# Designing a minibinder for an Asgard proteasome assembly chaperone

The starting design is an 81-residue, three-helix minibinder against proteasome assembly chaperone 3 from the Asgard group.

Target: MDAKNINDFDVETKTGSLRVRVMYLENGLIILLSDSSEFRLGNTAVSIPEGRGRNEPASTTLFSKAMDSTLARTLAERISSWTEKSCILVVSVKDFDRASTMGVMRALKQHLQQE

Starting design: SEEELEERVERLQERVEEIAERKGDREAGAANEIVVDFYDFISGLGEDAVLDEEDLEKLEEVAQKFLRFIDKIEDAEEEEQ

Co-folded model of the target and the binder:
């Protein structure tokens, strides 16, 4: 029942509860966000952390919706910066807005900085 | 949306080809398979598809290979600087 590399938690937002799944890979993370009881494919961002030749993370998106893609990229880049790991972030949240992004960002930062 | 995914796959393949010019045809072929496997998995499910436990296990597998490849590209670029 317990998956060694998977942690689930919820984030409360003004529009409801978001489910978060963090999957730890050897050298990266997969993070899934859902506004429903099931995880779904959605707006996907891939990010890599900064390196010697770059001072900031780099990212790209799949299944882009204009406003959602910017927020997903920003969140993925922050996660990569905090963890120094590449990140695949999948966002299946209707009307994913800046407030929800900030709430998720705070919760993820606390979760990922436990050690 | 599949058309946008294909354009992004092409951009990633172009970056793979740029690095493959320095590492050879065999590594270019392997890199292309990794990128294609990742995007084939995603596109095969479709946008807004429910991810069951089998899908999540497959996502972990293809993502791990993809991210390992990205790390190799980053290491190679760092050494060239």
């Amino acid at each position: 029942m317990d998956a060694k590399n998977i942690n689930d938690f919820d984030v409360e937002t003004k529009t409801g509860s978001l489910r978060v799944r963090v999957m730890y890979l050897e050298n990266g993370l997969i993070i899934l966000l859902s506004d429903s009881s099931e995880f779904r494919l959605g707006n996907t961002a891939v990010s890599i952390p900064e390196g010697r030749g770059r001072n900031e993370p780099a990212s790209t998106t799949l299944f882009s919706k204009a406003m959602d893609s910017t927020l997903a990229r920003t969140l993925a880049e922050r996660i990569s910066s905090w963890t120094e790991k590449s990140c695949i972030l999948v966002v299946s949240v209707k009307d994913f807005d800046r407030a929800s992004t900030m709430g998720v960002m705070r919760a993820l930062k606390q979760h990922l900085q436990q050690e | 949306s599949e058309e946008e995914l294909e354009e992004r796959v092409e951009r990633l393949q172009e970056r793979v080809e740029e690095i493959a010019e320095r590492k050879g045809d065999r590594e270019a072929g392997a890199a292309n398979e990794i990128v294609v496997d990742f995007y084939d998995f995603i596109s095969g499910l479709g946008e807004d598809a429910v991810l069951d436990e089998e899908d999540l296990e497959k996502l972990e597998e293809v993502a791990q290979k993809f991210l390992r490849f990205i790390d190799k590209i980053e290491d190679a670029e760092e050494e060239e600087q």

The binder's first two helices meet the target around Leu62 and Phe63. The loop after helix 2 forms backbone hydrogen bonds with the target's Phe39 and Leu41, while helix 3 crosses its strands at Ile30, Val46 and Ile88 and reaches its Arg52 and Arg54.

Nothing here is measured: the structures are computed, and each outcome is inferred from how a prediction model scores the interface. Every round mutates the best binder so far, called the reference.

## 1. What do E53F, L56V, Q64H and Q81E do?

They are expected to hurt badly. The model cannot place this variant reliably, so the cause is unclear. In the reference, binder Gln64 hydrogen-bonds to the target's Glu26 backbone and Asn27, bonds that histidine might not reproduce. The other three positions make little or no contact.

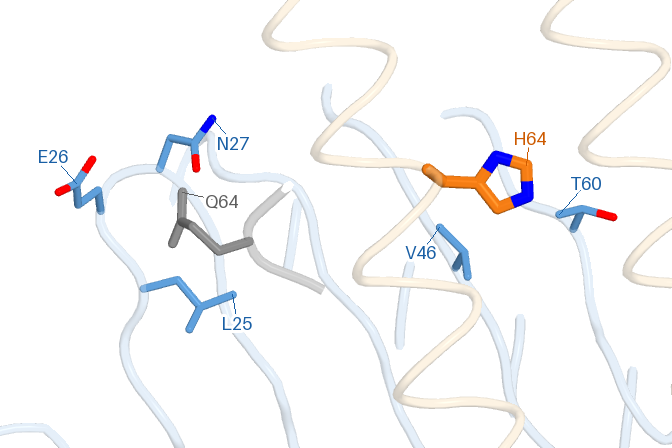
Q64H laid onto the earlier pose near target Leu25, Glu26 and Asn27, with the old side chain gray, the new one orange and target residues blue. The close-ups each come from a single predicted structure, whose polar contacts are dashed; a bond that most other predictions lack is treated as absent in the text.

## 2. How do L5R, F38L, D52S and D71E fare?

Predicted affinity is essentially unchanged. In helix 1, Arg5 gives up leucine's contacts with target Leu62 and Phe63, while in helix 2 the smaller Leu38 touches target Leu62 instead of Ile88. Binder Glu71 keeps the hydrogen bond to target Asn27, and Ser52 stays off the interface. The starting design remains the reference.

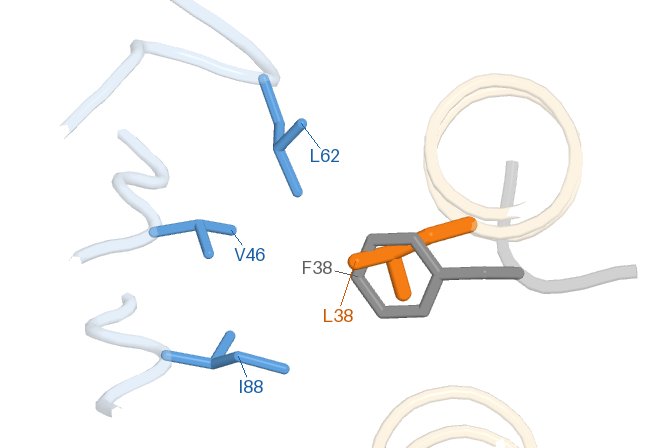
F38L with target Val46, Leu62 and Ile88.

## 3. What follows from V50Y, E53W, R68N and Q81Y?

This is a far poorer predicted binder, with no dependable pose. Neutral Asn68 cannot keep arginine's salt bridge to target Glu26, and tyrosine may be too bulky where the loop's Val50 rests on target Glu38 and Arg40. Neither explanation is tested separately.

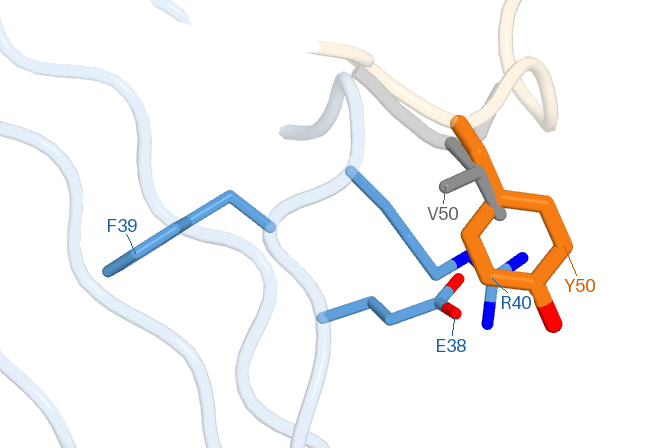
V50Y beside target Glu38, Phe39 and Arg40.

## 4. Do E4Y and Q81E change anything?

They are expected to make little difference. Binder Glu4 only grazes target Ser64, whereas Tyr4 lies against target Arg54 and Ala58. Nearby, binder Leu5 and Arg8 lose contacts, which may offset that gain. Glu81, at the binder's tip, has no lasting partner. Neither mutation is kept.

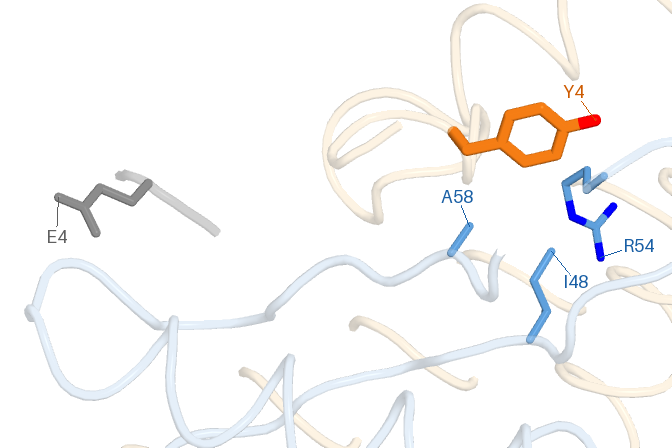
E4Y near target Ile48, Arg54 and Ala58, with the old binder laid onto the new pose.

## 5. What is the effect of D48G and L67F?

The pair is expected to enhance affinity and becomes the reference. In helix 3, Leu67 touches the target's Gly28, Ser86 and Ile88; Phe67 keeps these and adds Leu25, Asn27, Leu29 and Cys87. A broad ring plausibly fills the space over that glycine better. In the binder's loop, Gly48 preserves the backbone bonds to target Arg40 and Leu41, and its flexibility could also contribute.

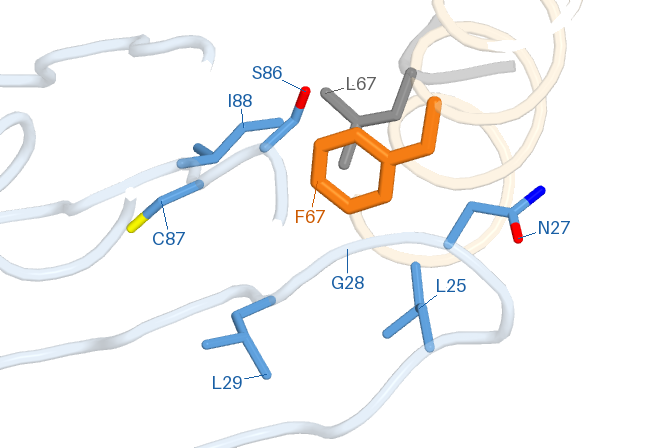
L67F among target Leu25, Asn27, Gly28, Leu29, Ser86, Cys87 and Ile88.

## 6. Where do V9I, L12V, E60V and I70L lead?

The variant is about level by the score and is set aside. In helix 1, positions 9 and 12 let go of target Thr60 and Ile48, respectively. In helix 3, Val60 still touches target Leu25, but Leu70 only brushes Ile48. These thinner contacts do not explain the steady result.

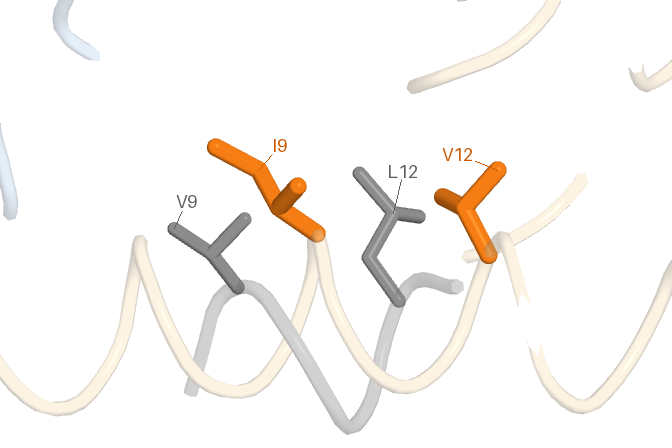
L12V and V9I, with the old binder laid onto the new pose and no target residue close enough to draw.

## 7. What about A49V and D75T?

They are expected neither to help nor to hurt, although the pose shifts. Binder Val49 retains alanine's bond to target Leu41, which runs between backbones and needs no particular side chain. Position 75 has no stable contact before or after. The reference stands.

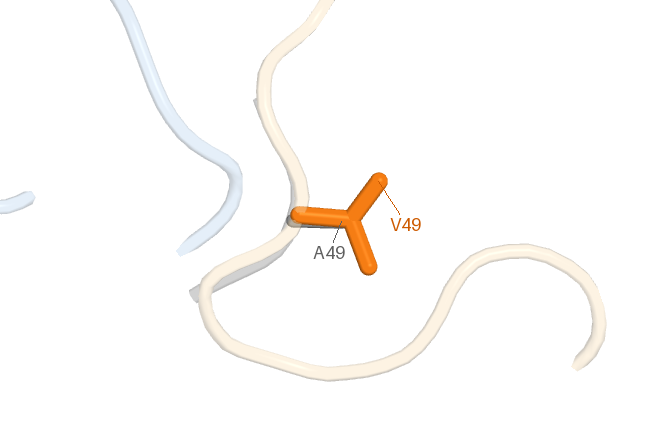
A49V, with no target residue close enough to draw.

## 8. How does the design respond to R15W and E74L?

It becomes a better predicted binder, and both mutations carry forward. Helix 1's Arg15 sits against target Arg54, placing two positive charges together. Trp15 instead spreads over the target's Val46, Ile48, Ala58, Ser59 and Thr60. Binder Leu74 forfeits glutamate's salt bridge to target Arg54 and finds no firm replacement. Relieving repulsion and covering a largely nonpolar patch probably outweigh that loss, though the mutations are not separated.

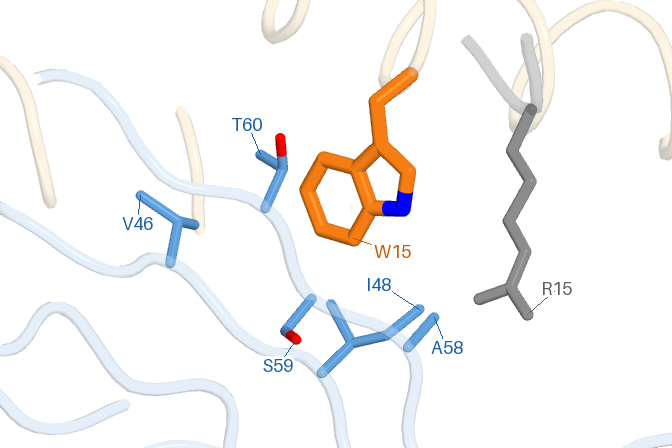
R15W with target Val46, Ile48, Ala58, Ser59 and Thr60, the old binder laid onto the new pose.

## 9. What comes of I42D, L51M, F67Q and D71F?

This set is expected to reduce affinity and is dropped. Binder Gln67 bonds to the backbone of target Asn27 but abandons the rest of the ring's broad footprint. Binder Phe71 cannot hydrogen-bond to that asparagine, and Asp42 puts a charge against the target's nonpolar Leu41 and Phe63. Any of these could be costly. The loop's Met51 keeps its contacts and adds target Leu32.

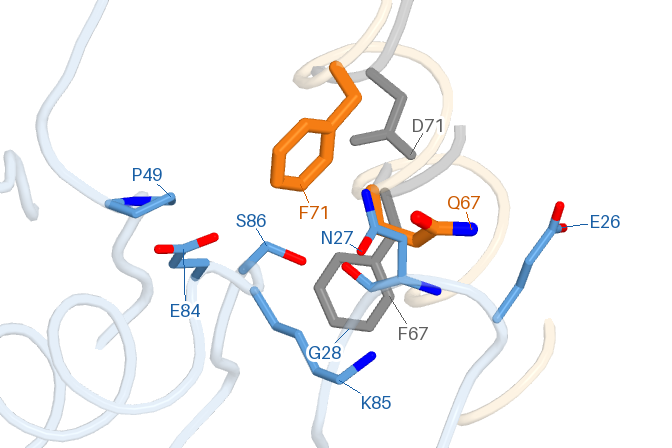
F67Q and D71F near target Glu26, Asn27, Gly28 and Ser86.

## 10. Do S43F and D75E matter?

Predicted affinity holds about steady. Neither position 43 in helix 2 nor position 75 in helix 3 consistently touches the target, before or after, which probably explains the indifference. The reference is retained.

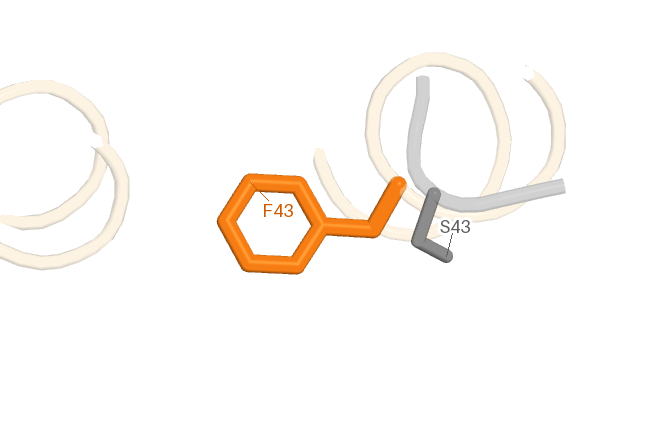
S43F, with no target residue near enough to be shown.

## 11. What happens with F38L, I42L, S43F and E47D?

The variant is superior by the score and takes over as the reference. Binder Phe43 now meets target Phe63, as do Leu42 and Asp47, and Asp47 also reaches target Lys65. Binder Leu38 keeps target Leu62 but releases Ile88, while Leu42 trades Leu62 for Leu41. Elsewhere, binder Trp15 and Tyr39 gain hydrogen bonds to the backbones of target Ser59 and Leu62, respectively.

F38L and S43F each appeared in a neutral round, so the benefit may come from the other two mutations or from neighbouring side chains fitting together.

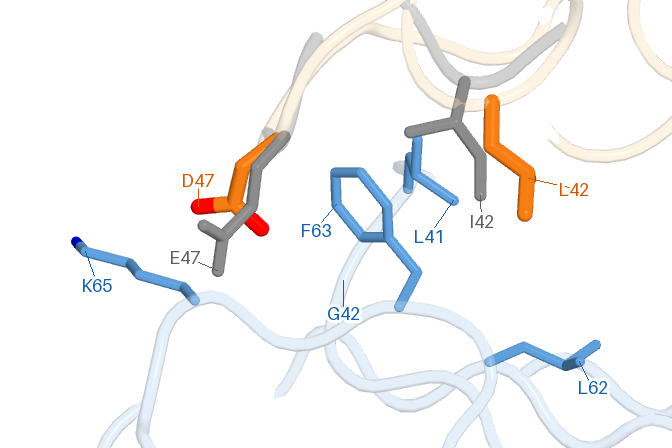
E47D and I42L beside target Leu41, Leu62, Phe63 and Lys65.

## 12. What do R8H, W15F, V50E and R68D bring?

Together they are expected to hurt, and none is kept. Binder Phe15 loses target Val46 and, lacking tryptophan's ring NH, the bond to Ser59. Binder Glu50 brings a like charge to target Glu38, and Asp68 swaps the salt bridge with target Glu26 for a hydrogen bond to Asn27. Binder His8 picks up target Met67. The smaller ring and both new acids are plausible causes.

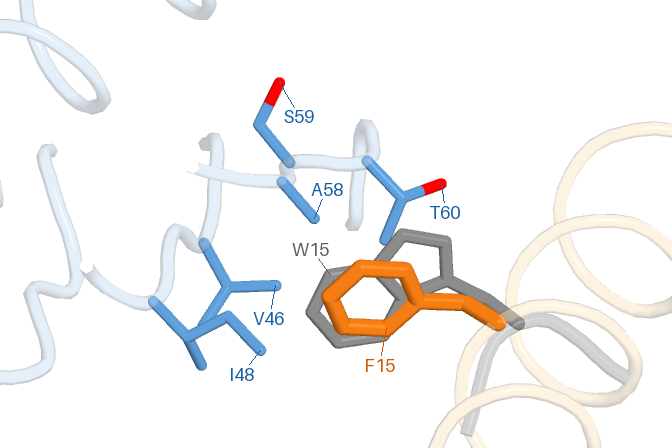
W15F against target Val46, Ile48, Ala58, Ser59 and Thr60.

## 13. How do F43A and D75E compare with the reference?

They give a poorer predicted binder, which is discarded. Binder Ala43 hardly reaches target Phe63, and Trp15 loses its bond to target Ser59. D75E was part of a neutral pair in round 10, but by now Asp75 forms a salt bridge with target Arg52, which Glu75 fails to keep. Either mutation could therefore be responsible.

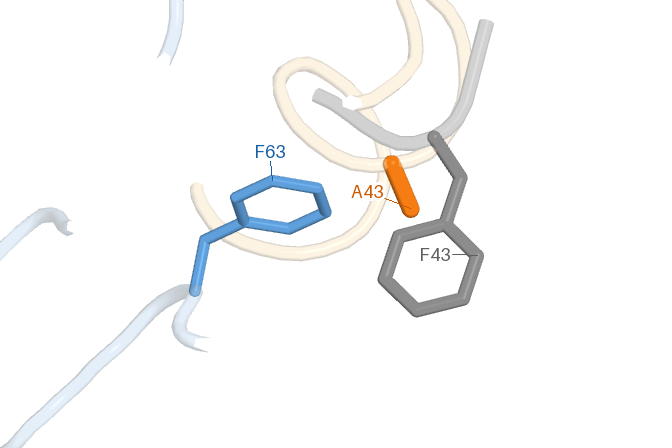
F43A next to target Phe63.

## 14. What results from I19A, A49V, L51M and L74V?

Affinity is expected to fall sharply, so the reference stays. The shorter Ala19 and Val74 lose target Ile48 and Arg52, respectively. Binder Val49 and Met51 retain their backbone bonds, but Met51 no longer packs against target Phe39. The pose shifts, and binder Trp15 leaves target Val46 and Ala58. Trimming side chains around this patch may have unseated helix 1.

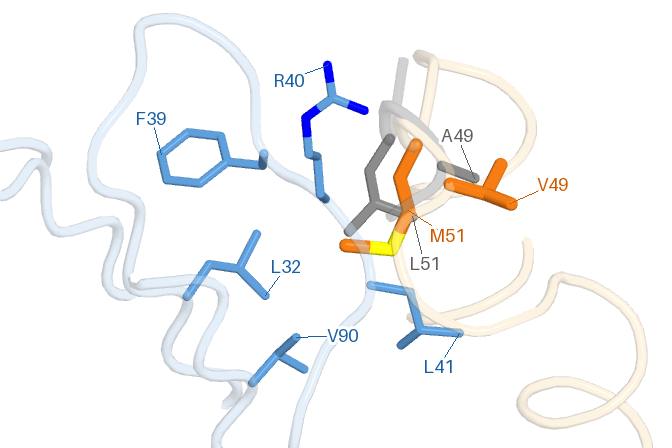
L51M and A49V with target Leu32, Phe39, Arg40, Leu41 and Val90.

## 15. What is the outcome of Q64M and E78A?

The pair is roughly even by the score and is not adopted. In helix 3, Gln64 only skims target Leu25 and Glu26, and Met64 bonds to target Asn27 through backbone. Binder Ala78 drops glutamate's contact with target Arg52. These exchanges appear minor.

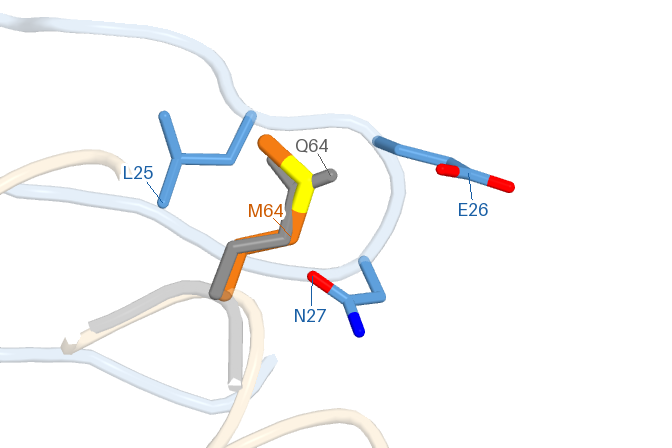
Q64M near target Leu25, Glu26 and Asn27.

## 16. How do K23R, Y39I, L51F and E78A perform?

They are expected to help, and all four enter the reference. In the loop, Phe51 keeps leucine's backbone bond and its packing with target Phe39, Arg40 and Leu41, and extends to Leu32. The larger ring may fill this hydrophobic site better, although the credit cannot be assigned to it alone. Binder Ile39 stays on target Leu62 without tyrosine's hydrogen bond, Ala78 touches target Arg52, and Arg23 remains off the interface.

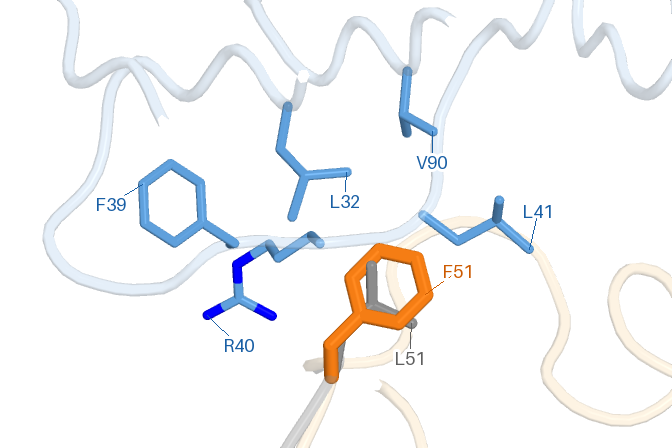
L51F among target Leu32, Phe39, Arg40, Leu41 and Val90.

## 17. What do L12F, L42I, F51M and D71N yield?

The result is inferior by the score, leaving the reference in place. Binder Met51 still reaches target Leu32 but loses Leu41. Neutral Asn71 gives up the salt bridge to target Arg52, and binder Asp75 loses its own as well. These losses seem to outweigh the new contacts of binder Phe12 with target Thr60 and binder Ile42 with target Leu41.

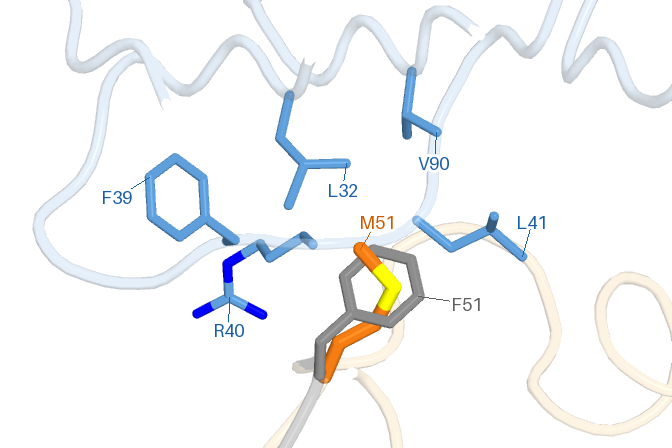
F51M with target Leu32, Phe39, Arg40, Leu41 and Val90.

## What does this target want from a binder?

The best design comes from round 16 and combines the mutations of rounds 5, 8, 11 and 16. It is a far better predicted binder than the start, with a confidently modelled interface.

Final design: SEEELEERVERLQEWVEEIAERRGDREAGAANEIVVDLIDFLFGLGDGAVFDEEDLEKLEEVAQKFFRFIDKILDAEAEEQ

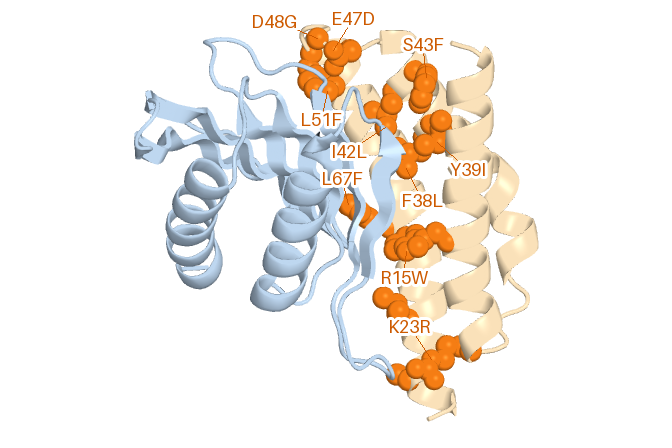
The final complex, with the target pale blue, the binder pale orange and side chains that differ from the start as orange spheres.

The predictions favor aromatic side chains on several target patches, though these always arrived with other mutations. Binder Trp15 covers the surface from Val46 and Ile48 to Thr60, flanked by binder Ile19. Binder Phe67 lies between the target's Leu25 and Ile88, and binder Phe51 spans its Leu32, Phe39 and Leu41. The target's Leu62 and Phe63 suit a nonpolar cluster, supplied by binder Leu38, Ile39, Leu42 and Phe43.

The favored designs also keep the backbone hydrogen bonds from loop positions 48, 49 and 51, and match charges around the edge: binder Asp47 with target Lys65, binder Arg68 with target Glu26, and binder Asp71 and Asp75 with target Arg52.

The predictions argue against shrinking the side chains on these patches, putting polar groups at binder positions 42 or 67, methionine at 51, and acids facing target Glu26 or Glu38. Salt bridges appear negotiable in places, since the one from position 74 is lost in a round that improves the design overall.